# Reading a nanobody interface, mutation by mutation

The starting design is a nanobody modelled against an SH3 domain-containing protein from Pseudonocardiaceae.

Target sequence: MGTRLRKFGAGLAAFMLATTGASIFTASPAVAAVPCGPSAPDKDTRIAQTVNKDPRFPLGVQMRTGPGLNCDPIVRVPWEAWVDLNCFRRGDSVNGVTTWSAVRFAQHFGWISDYHLSGQGSNFNCG

Starting nanobody: EVQLVESGGGTVQPGGSLRLSCEVSGTTLRIDFMGWDRQAPGKQRELVATISSRGITYYADSVKGRFAISRDKDKNTVYLEMNNLKPEDTAVYYCDVDLYDAAANIELHSWGQGTQVTVSS

Co-folded model of the target and the binder:
């Protein structure tokens, strides 16, 4: 019985170790920039209120051109304002919430993180 | 470290005008908003005006039609033109910015030290 050959055959475990161990300990892959300007059909008839859950931003939440922090700001919506919901998309995480609702505020249309919307924003995926 | 330096405050009579300036330095991060807040004695800090990187402006109802926010085309300086000033406009005015750090994918907010505006009654 060639126990050393079996231990050398366990050197095939070195292939597993080298590849799998590296992938387990890699940092999360860099999140690609969220596309800006995605479609947002009006699927939701509800309104929501902006909710201040982040003391770093005492003046309001940014409405953006898409569901990501990389997307250009449109207007800062005051806290406790009412917005008309269209639908939601997944995008950047804001305090663990990865969904954003497309909303109308006055004459402006844009995206707000569901972290800052009452009722967690829209229930309808924009598709 | 980002630095915001306000200037242009002072004392004026009711009906007068002032122009505030704020120079932003010490950062290469994307500037998403520039704006002005104020705090009067015994009152909470309140939004006055903002201008986005796209040039979209927002004004508090109390200043609409009297104040105008603008920025230098170089995007490092924001202005507040204040006209028809009233005693209730007396406050410390703060410049603020919202920044985006693309490497960390986070937003940041910073404020200046403020400039006093006094409208004598």
């Amino acid at each position: 019985m060639g126990t050393r050959l079996r231990k050398f055959g366990a050197g095939l475990a070195a292939f597993m170790l080298a590849t799998t161990g590296a992938s387990i300990f890699t940092a999360s892959p860099a999140v690609a920039a969220v596309p800006c300007g995605p479609s947002a059909p009006d699927k939701d008839t509800r309104i929501a209120q902006t909710v201040n859950k982040d003391p770093r931003f005492p003046l309001g939440v940014q409405m953006r051109t898409g569901p990501g922090l990389n997307c250009d700001p449109i207007v800062r919506v005051p806290w406790e304002a009412w917005v008309d919901l269209n639908c939601f998309r997944r995008g950047d995480s804001v305090n663990g919430v990865t969904t954003w609702s497309a909303v109308r505020f006055a004459q402006h249309f844009g995206w707000i993180s569901d972290y800052h919307l009452s009722g967690q924003g829209s229930n309808f995926n924009c598709g | 470290e980002v630095q915001l330096v306000e200037s242009g405050g002072g004392t004026v009579q009711p009906g007068g005008s002032l122009r505030l300036s704020c120079e932003v330095s010490g950062t290469t991060l994307r500037i998403d908003f520039m704006g002005w807040d104020r705090q009067a004695p015994g009152k909470q800090r309140e939004l006055v005006a903002t201008i986005s990187s796209r040039g979209i402006t927002y004004y508090a109802d109390s200043v609409k039609g009297r104040f105008a926010i603008s920025r230098d085309k170089d995007k490092n300086t924001v202005y507040l033109e204040m006209n028809n000033l009233k005693p209730e406009d007396t406050a410390v005015y703060y410049c603020d910015v919202d920044l985006y750090d693309a490497a960390a994918n986070i937003e940041l907010h910073s404020w200046g030290q403020g400039t006093q505006v006094t409208v004598s009654s």

Numbering runs sequentially along each chain. The binder's CDR1 and CDR2 cover the target's P73 to P78 stretch, while its framework and the end of CDR3 meet the target's F57 to L59 loop. Acidic binder side chains pair with two target arginines: D32 and E107 with R64, and D96 and D98 with R76.

All structures are computed, and changes in binding reflect a model's assessment of each interface, not measurements.

## 1. Y58F

Q: What happens when Y58F removes a hydroxyl from CDR2?

A: The variant ranks about level with the start and is set aside. The ring keeps target P78 and trades V75 for F105, suggesting that the hydroxyl contributes little.

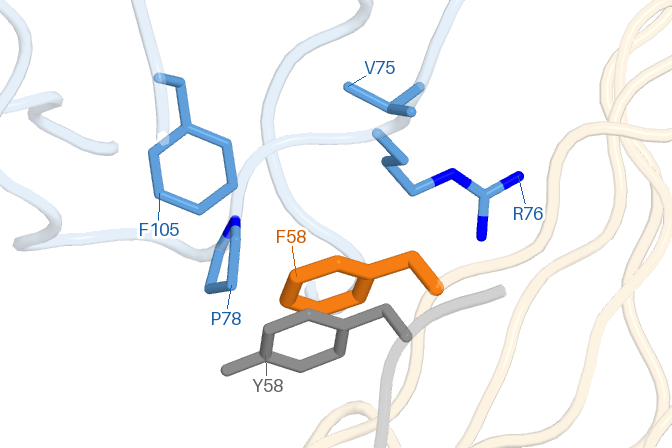
Y58F beside target V75, P78 and F105, with the old side chain gray, the new one orange and target residues blue. Only one of the repeated predictions is pictured each time, with dashes for its possible hydrogen bonds; only those that persist from model to model count as bonds in the text.

## 2. Y100R

Q: How does CDR3 respond to a positive charge, Y100R?

A: The modelled interface deteriorates, so tyrosine stays. Its ring rests against target L69 and N70. Arginine hydrogen-bonds to the L69 backbone but approaches target R64, so repulsion and lost packing are plausible costs.

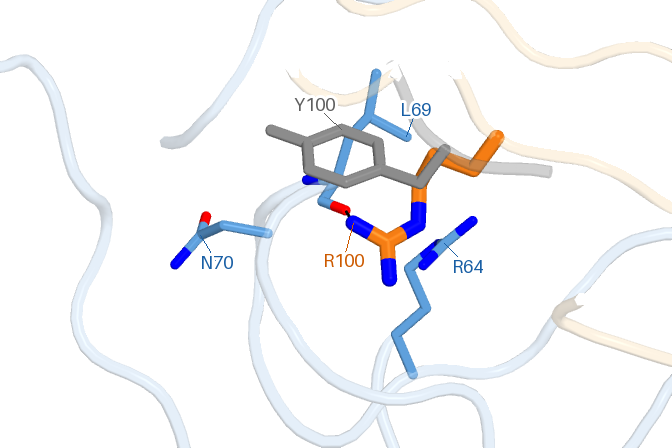
Y100R with target R64, L69 and N70.

## 3. R30Y

Q: What about R30Y, in CDR1?

A: Predicted binding is essentially unchanged, and arginine remains. Tyrosine exchanges hydrogen bonds to the target's L69 and N70 backbone for others at T3 and L5, and removes a positive charge near target R64. These changes may offset one another.

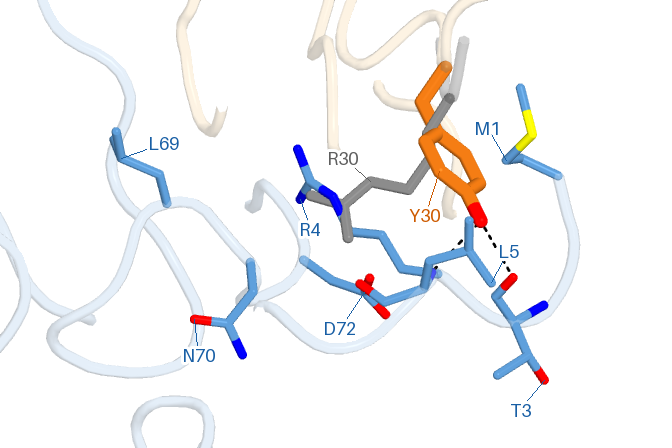
R30Y with target T3, R4, L5, L69 and N70.

## 4. L108E

Q: Does L108E, adding an acid to CDR3, make a difference?

A: It scores about the same and is not kept. Either side chain only grazes target F57, probably leaving little to gain or lose.

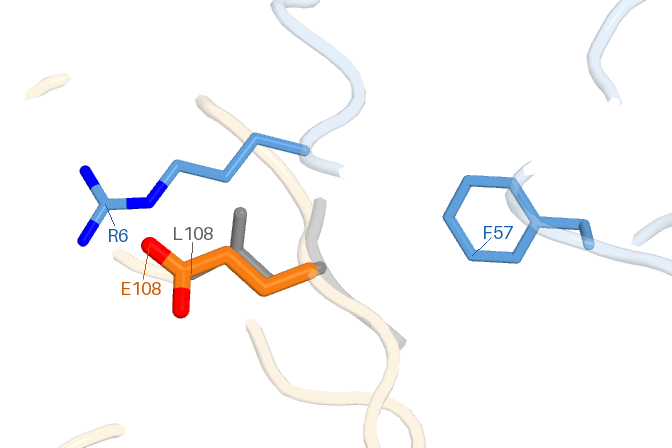
L108E near target R6 and F57, with the old binder overlaid on the new pose.

## 5. D98F and Y100Q

Q: What follows from changing CDR3 twice, with D98F and Y100Q?

A: This is a far poorer predicted binder, and it is discarded. The model cannot place it reliably. It gives up the aspartate paired with target R76 and the ring against target L69 and N70; either loss could matter.

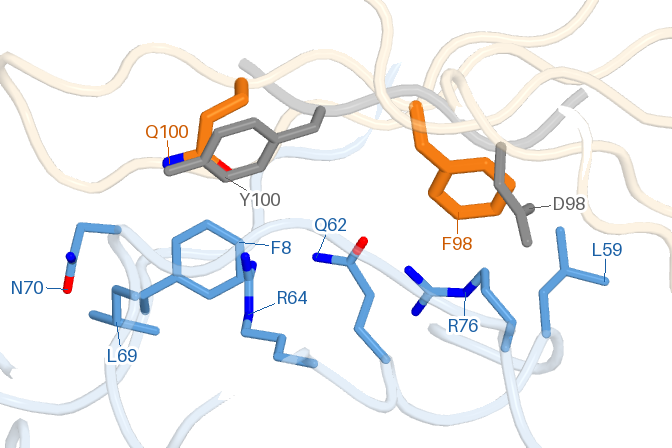
D98F and Y100Q with target Q62, L69, N70 and R76.

## 6. R54Y

Q: How does R54Y fare in CDR2?

A: The ranking holds steady, and the working design stands. A salt bridge to target D72 becomes a hydrogen bond while packing there persists, so the charge pair seems dispensable.

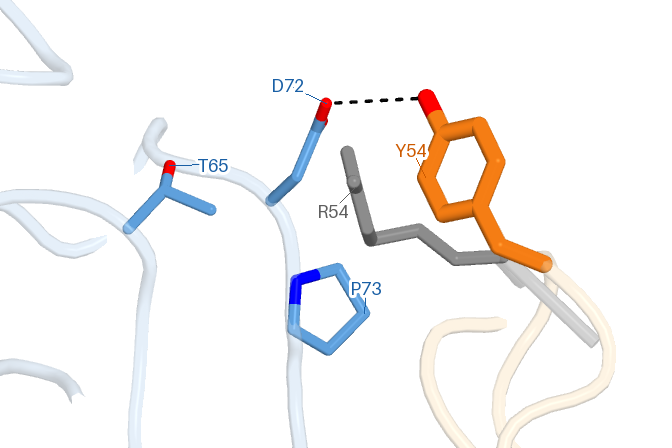
R54Y with target T65, D72 and P73.

## 7. R30Q

Q: What if R30Q puts a neutral amide in CDR1?

A: No real change in affinity is expected, and the mutation is dropped. Glutamine finds no lasting target contact. Relief from repulsion near target R64 may balance the lost hydrogen bonds.

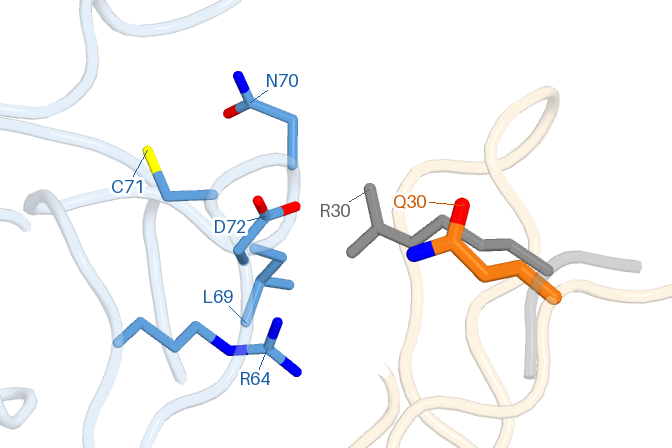
R30Q with target R64, L69, N70 and D72.

## 8. D96N

Q: What does neutralizing a CDR3 acid with D96N do?

A: The variant scores alongside the working design, which keeps aspartate. The salt bridge to target R76 becomes a hydrogen bond, perhaps sufficient because binder D98 still supplies a countercharge.

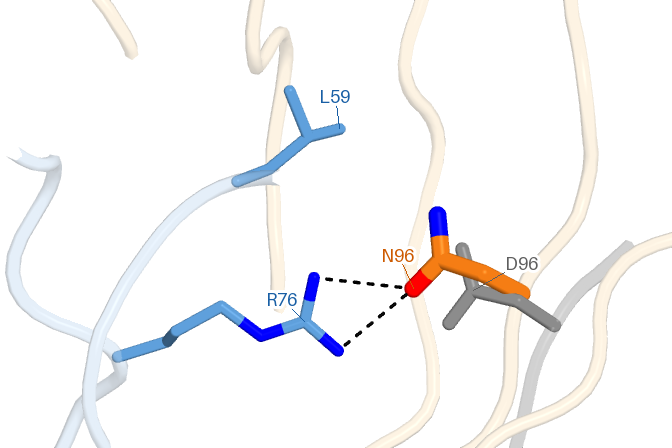
D96N with target L59 and R76.

## 9. F33W and S52R

Q: How do larger side chains, F33W in CDR1 and S52R in CDR2, perform?

A: They rank far worse and are rejected. Both original residues lie against target P73, so crowding is possible, but the variant's placement is too uncertain to show it.

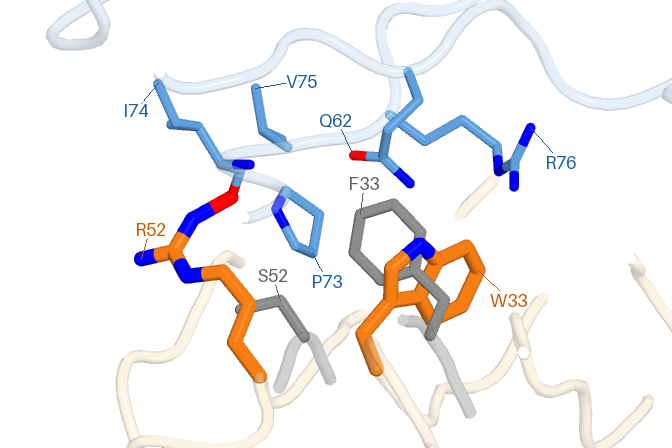
F33W and S52R with target Q62, P73, V75 and R76.

## 10. F33L

Q: And a smaller side chain in CDR1, F33L?

A: The modelled interface improves, and F33L enters the working design. Leucine retains packing against target P73, V75 and R76, though not Q62 in this model.

Elsewhere, binder R30 gains a salt bridge to target D72 and binder R45 reaches target L59, while binder D32 loses its bridge to R64 and nears the like-charged D72. Leucine may let the surfaces settle more comfortably, although these mixed changes offer no single explanation.

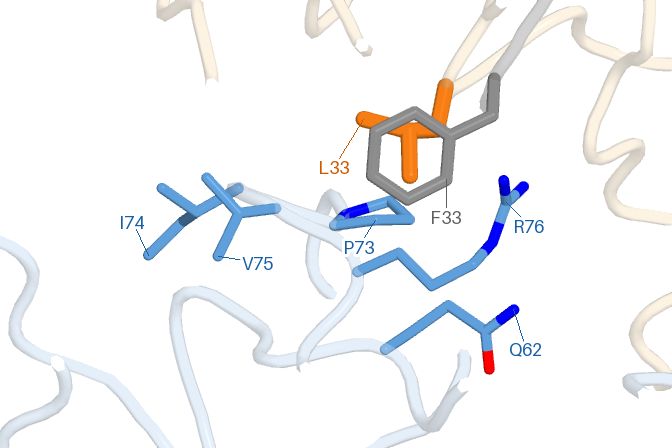
F33L with target Q62, P73, V75 and R76.

## 11. I56V and H109Y

Q: What comes of pairing I56V in CDR2 with H109Y in CDR3?

A: The pair scores above the working design, and both are carried forward. Valine preserves the contact with target I74. Tyrosine keeps target F57 and adds P58 and R76, although binder D96 loses its salt bridge. The broader aromatic packing is a plausible benefit, but neither mutation is tested alone.

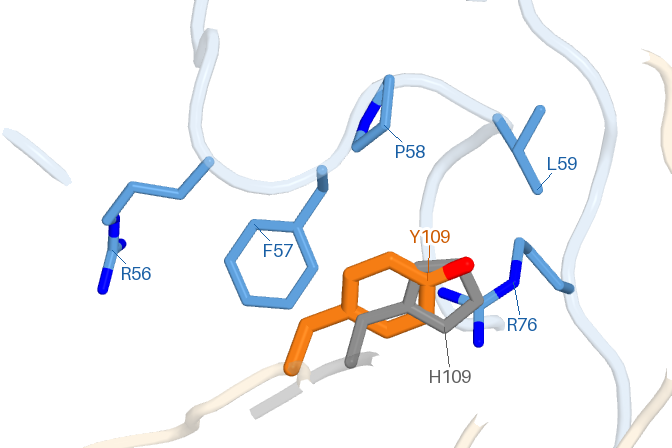
H109Y with target F57, P58 and R76.

## 12. L108G

Q: What if L108G removes a CDR3 side chain altogether?

A: The ranking hardly moves, so leucine stays. The binder shifts, yet position 108 still only brushes target F57, again suggesting a peripheral role.

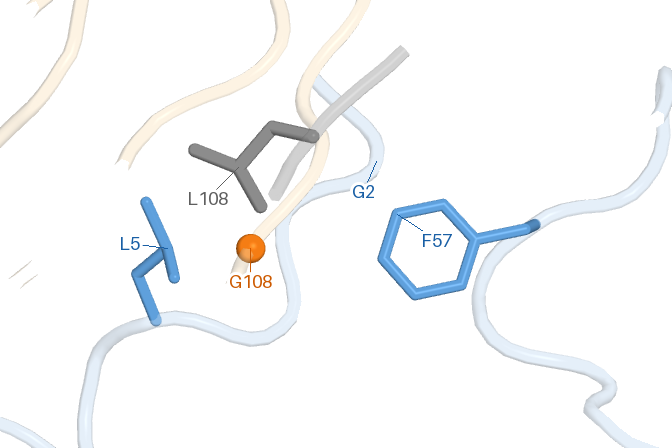
L108G with target G2, L5 and F57.

## 13. T57G and Y100I

Q: Where do T57G in CDR2 and Y100I in CDR3 leave the design?

A: They are expected to reduce affinity sharply and are not adopted. No dependable arrangement emerges. Isoleucine may fail to replace the ring against target L69 and N70, or glycine may loosen CDR2, even though threonine scarcely meets target H108.

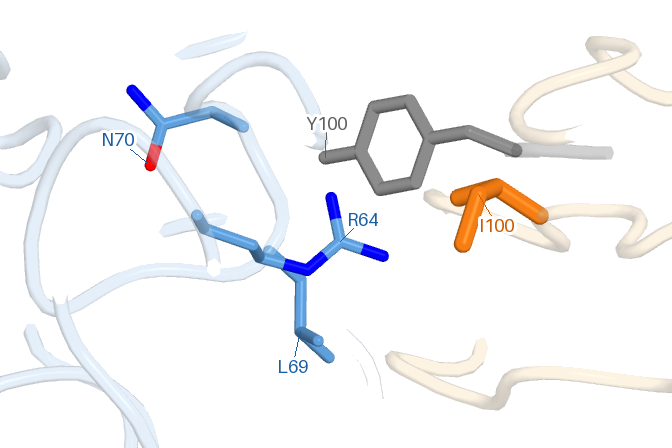
Y100I with target R64, L69 and N70.

## 14. T50S and E107H

Q: How about T50S in CDR2 with E107H in CDR3?

A: The variant scores far below the working design and is dropped, its position unresolved. Binder T50 has only marginal contacts, whereas E107 pairs with target R64 and lies against F57. Losing that charge is a reasonable suspect, though the two mutations cannot be separated.

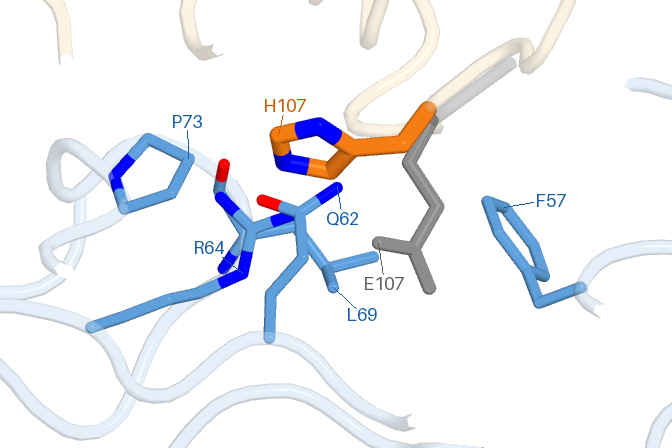
E107H near target F57, Q62 and R64, with the variant overlaid on the earlier design's pose.

## 15. S52N

Q: What does an amide do in CDR2, through S52N?

A: It makes a better predicted binder and joins the working design. Serine simply rests against target I74, while asparagine hydrogen-bonds to the backbone of P73 and I74. Its amide apparently has the reach to satisfy those backbone groups. Meanwhile, binder V56 leaves I74 and binder W111 regains target P58.

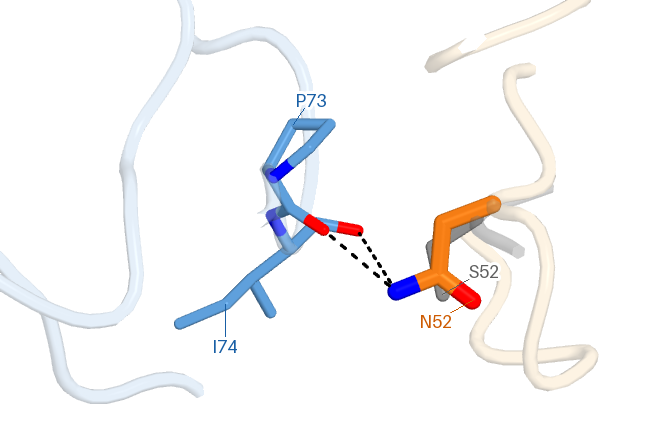
S52N with target P73 and I74.

## 16. L33W and E107D

Q: What happens when L33W enlarges a CDR1 residue and E107D shortens a CDR3 acid?

A: The modelled interface deteriorates greatly, and neither is retained. Tryptophan may crowd the target's P73 to R76 surface, or aspartate may fall short of target Q62 and R64. Without a trustworthy structure, both remain conjecture.

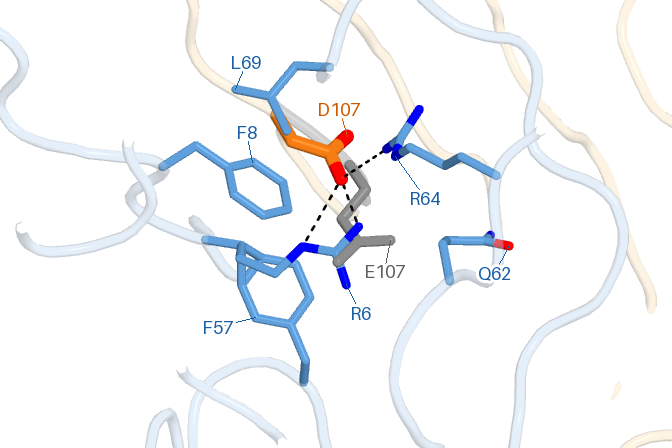
E107D with target F57, Q62 and R64.

## 17. R30L and D96N

Q: How does R30L in CDR1 combine with D96N in CDR3?

A: The combination ranks far worse and is set aside. Leucine loses arginine's salt bridge to target D72 and hydrogen bond to the N70 backbone. Position 96 only skims target L59 either way, and binder E107 loses a backbone hydrogen bond to target R56.

The earlier neutral replacements of R30 precede its D72 bridge, so arginine may matter more now, but this variant does not isolate it.

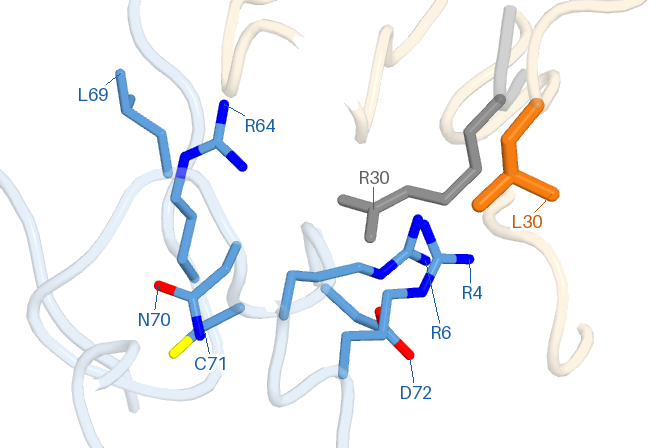
R30L with target R64, N70 and D72.

## 18. Y58N

Q: What is the effect of Y58N in CDR2?

A: It is expected to reduce affinity, so tyrosine remains. Asparagine keeps target V75 and hydrogen-bonds to target H108, but loses P78 and F105. Since phenylalanine is tolerated earlier, ring packing appears to be what counts.

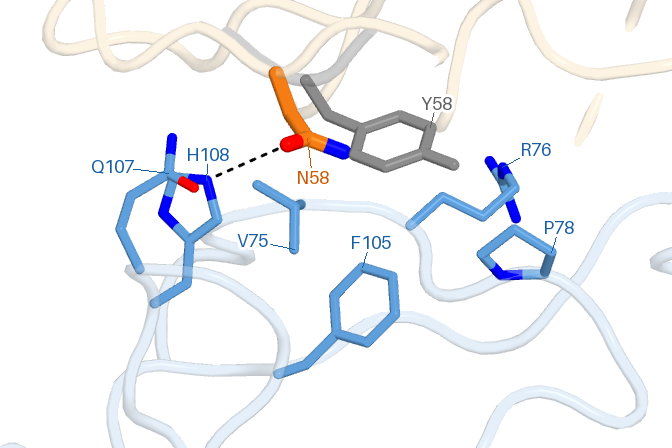
Y58N with target V75, P78, F105 and H108.

## The resulting design

The best design carries F33L, S52N, I56V and H109Y. It ranks far better than the start, with a confidently predicted interface.

Final nanobody: EVQLVESGGGTVQPGGSLRLSCEVSGTTLRIDLMGWDRQAPGKQRELVATINSRGVTYYADSVKGRFAISRDKDKNTVYLEMNNLKPEDTAVYYCDVDLYDAAANIELYSWGQGTQVTVSS

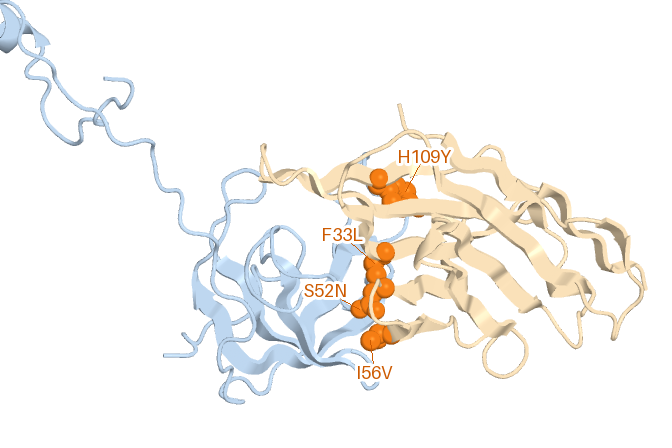
The final complex, with the target pale blue, the binder pale orange and the mutated side chains as orange spheres.

## What this target wants

Along the target's P73 to P78 stretch, the predictions favor a binder with leucine at 33, a backbone-bonding asparagine at 52 and an aromatic ring at 58. They also favor binder Y100 against target L69 and N70, and Y109, introduced together with V56, against target F57 and P58.

The preferred design keeps binder D98, E107 and R30 paired with target R76, R64 and D72 respectively, though evidence for their importance comes from double mutations. Binder positions 54 and 108 appear more forgiving.

The predictions argue against arginine at binder position 100, beside target R64, and against trading the ring at 58 for a small amide. More tentatively, they discourage tryptophan at 33 and shortening or neutralizing the acid at 107.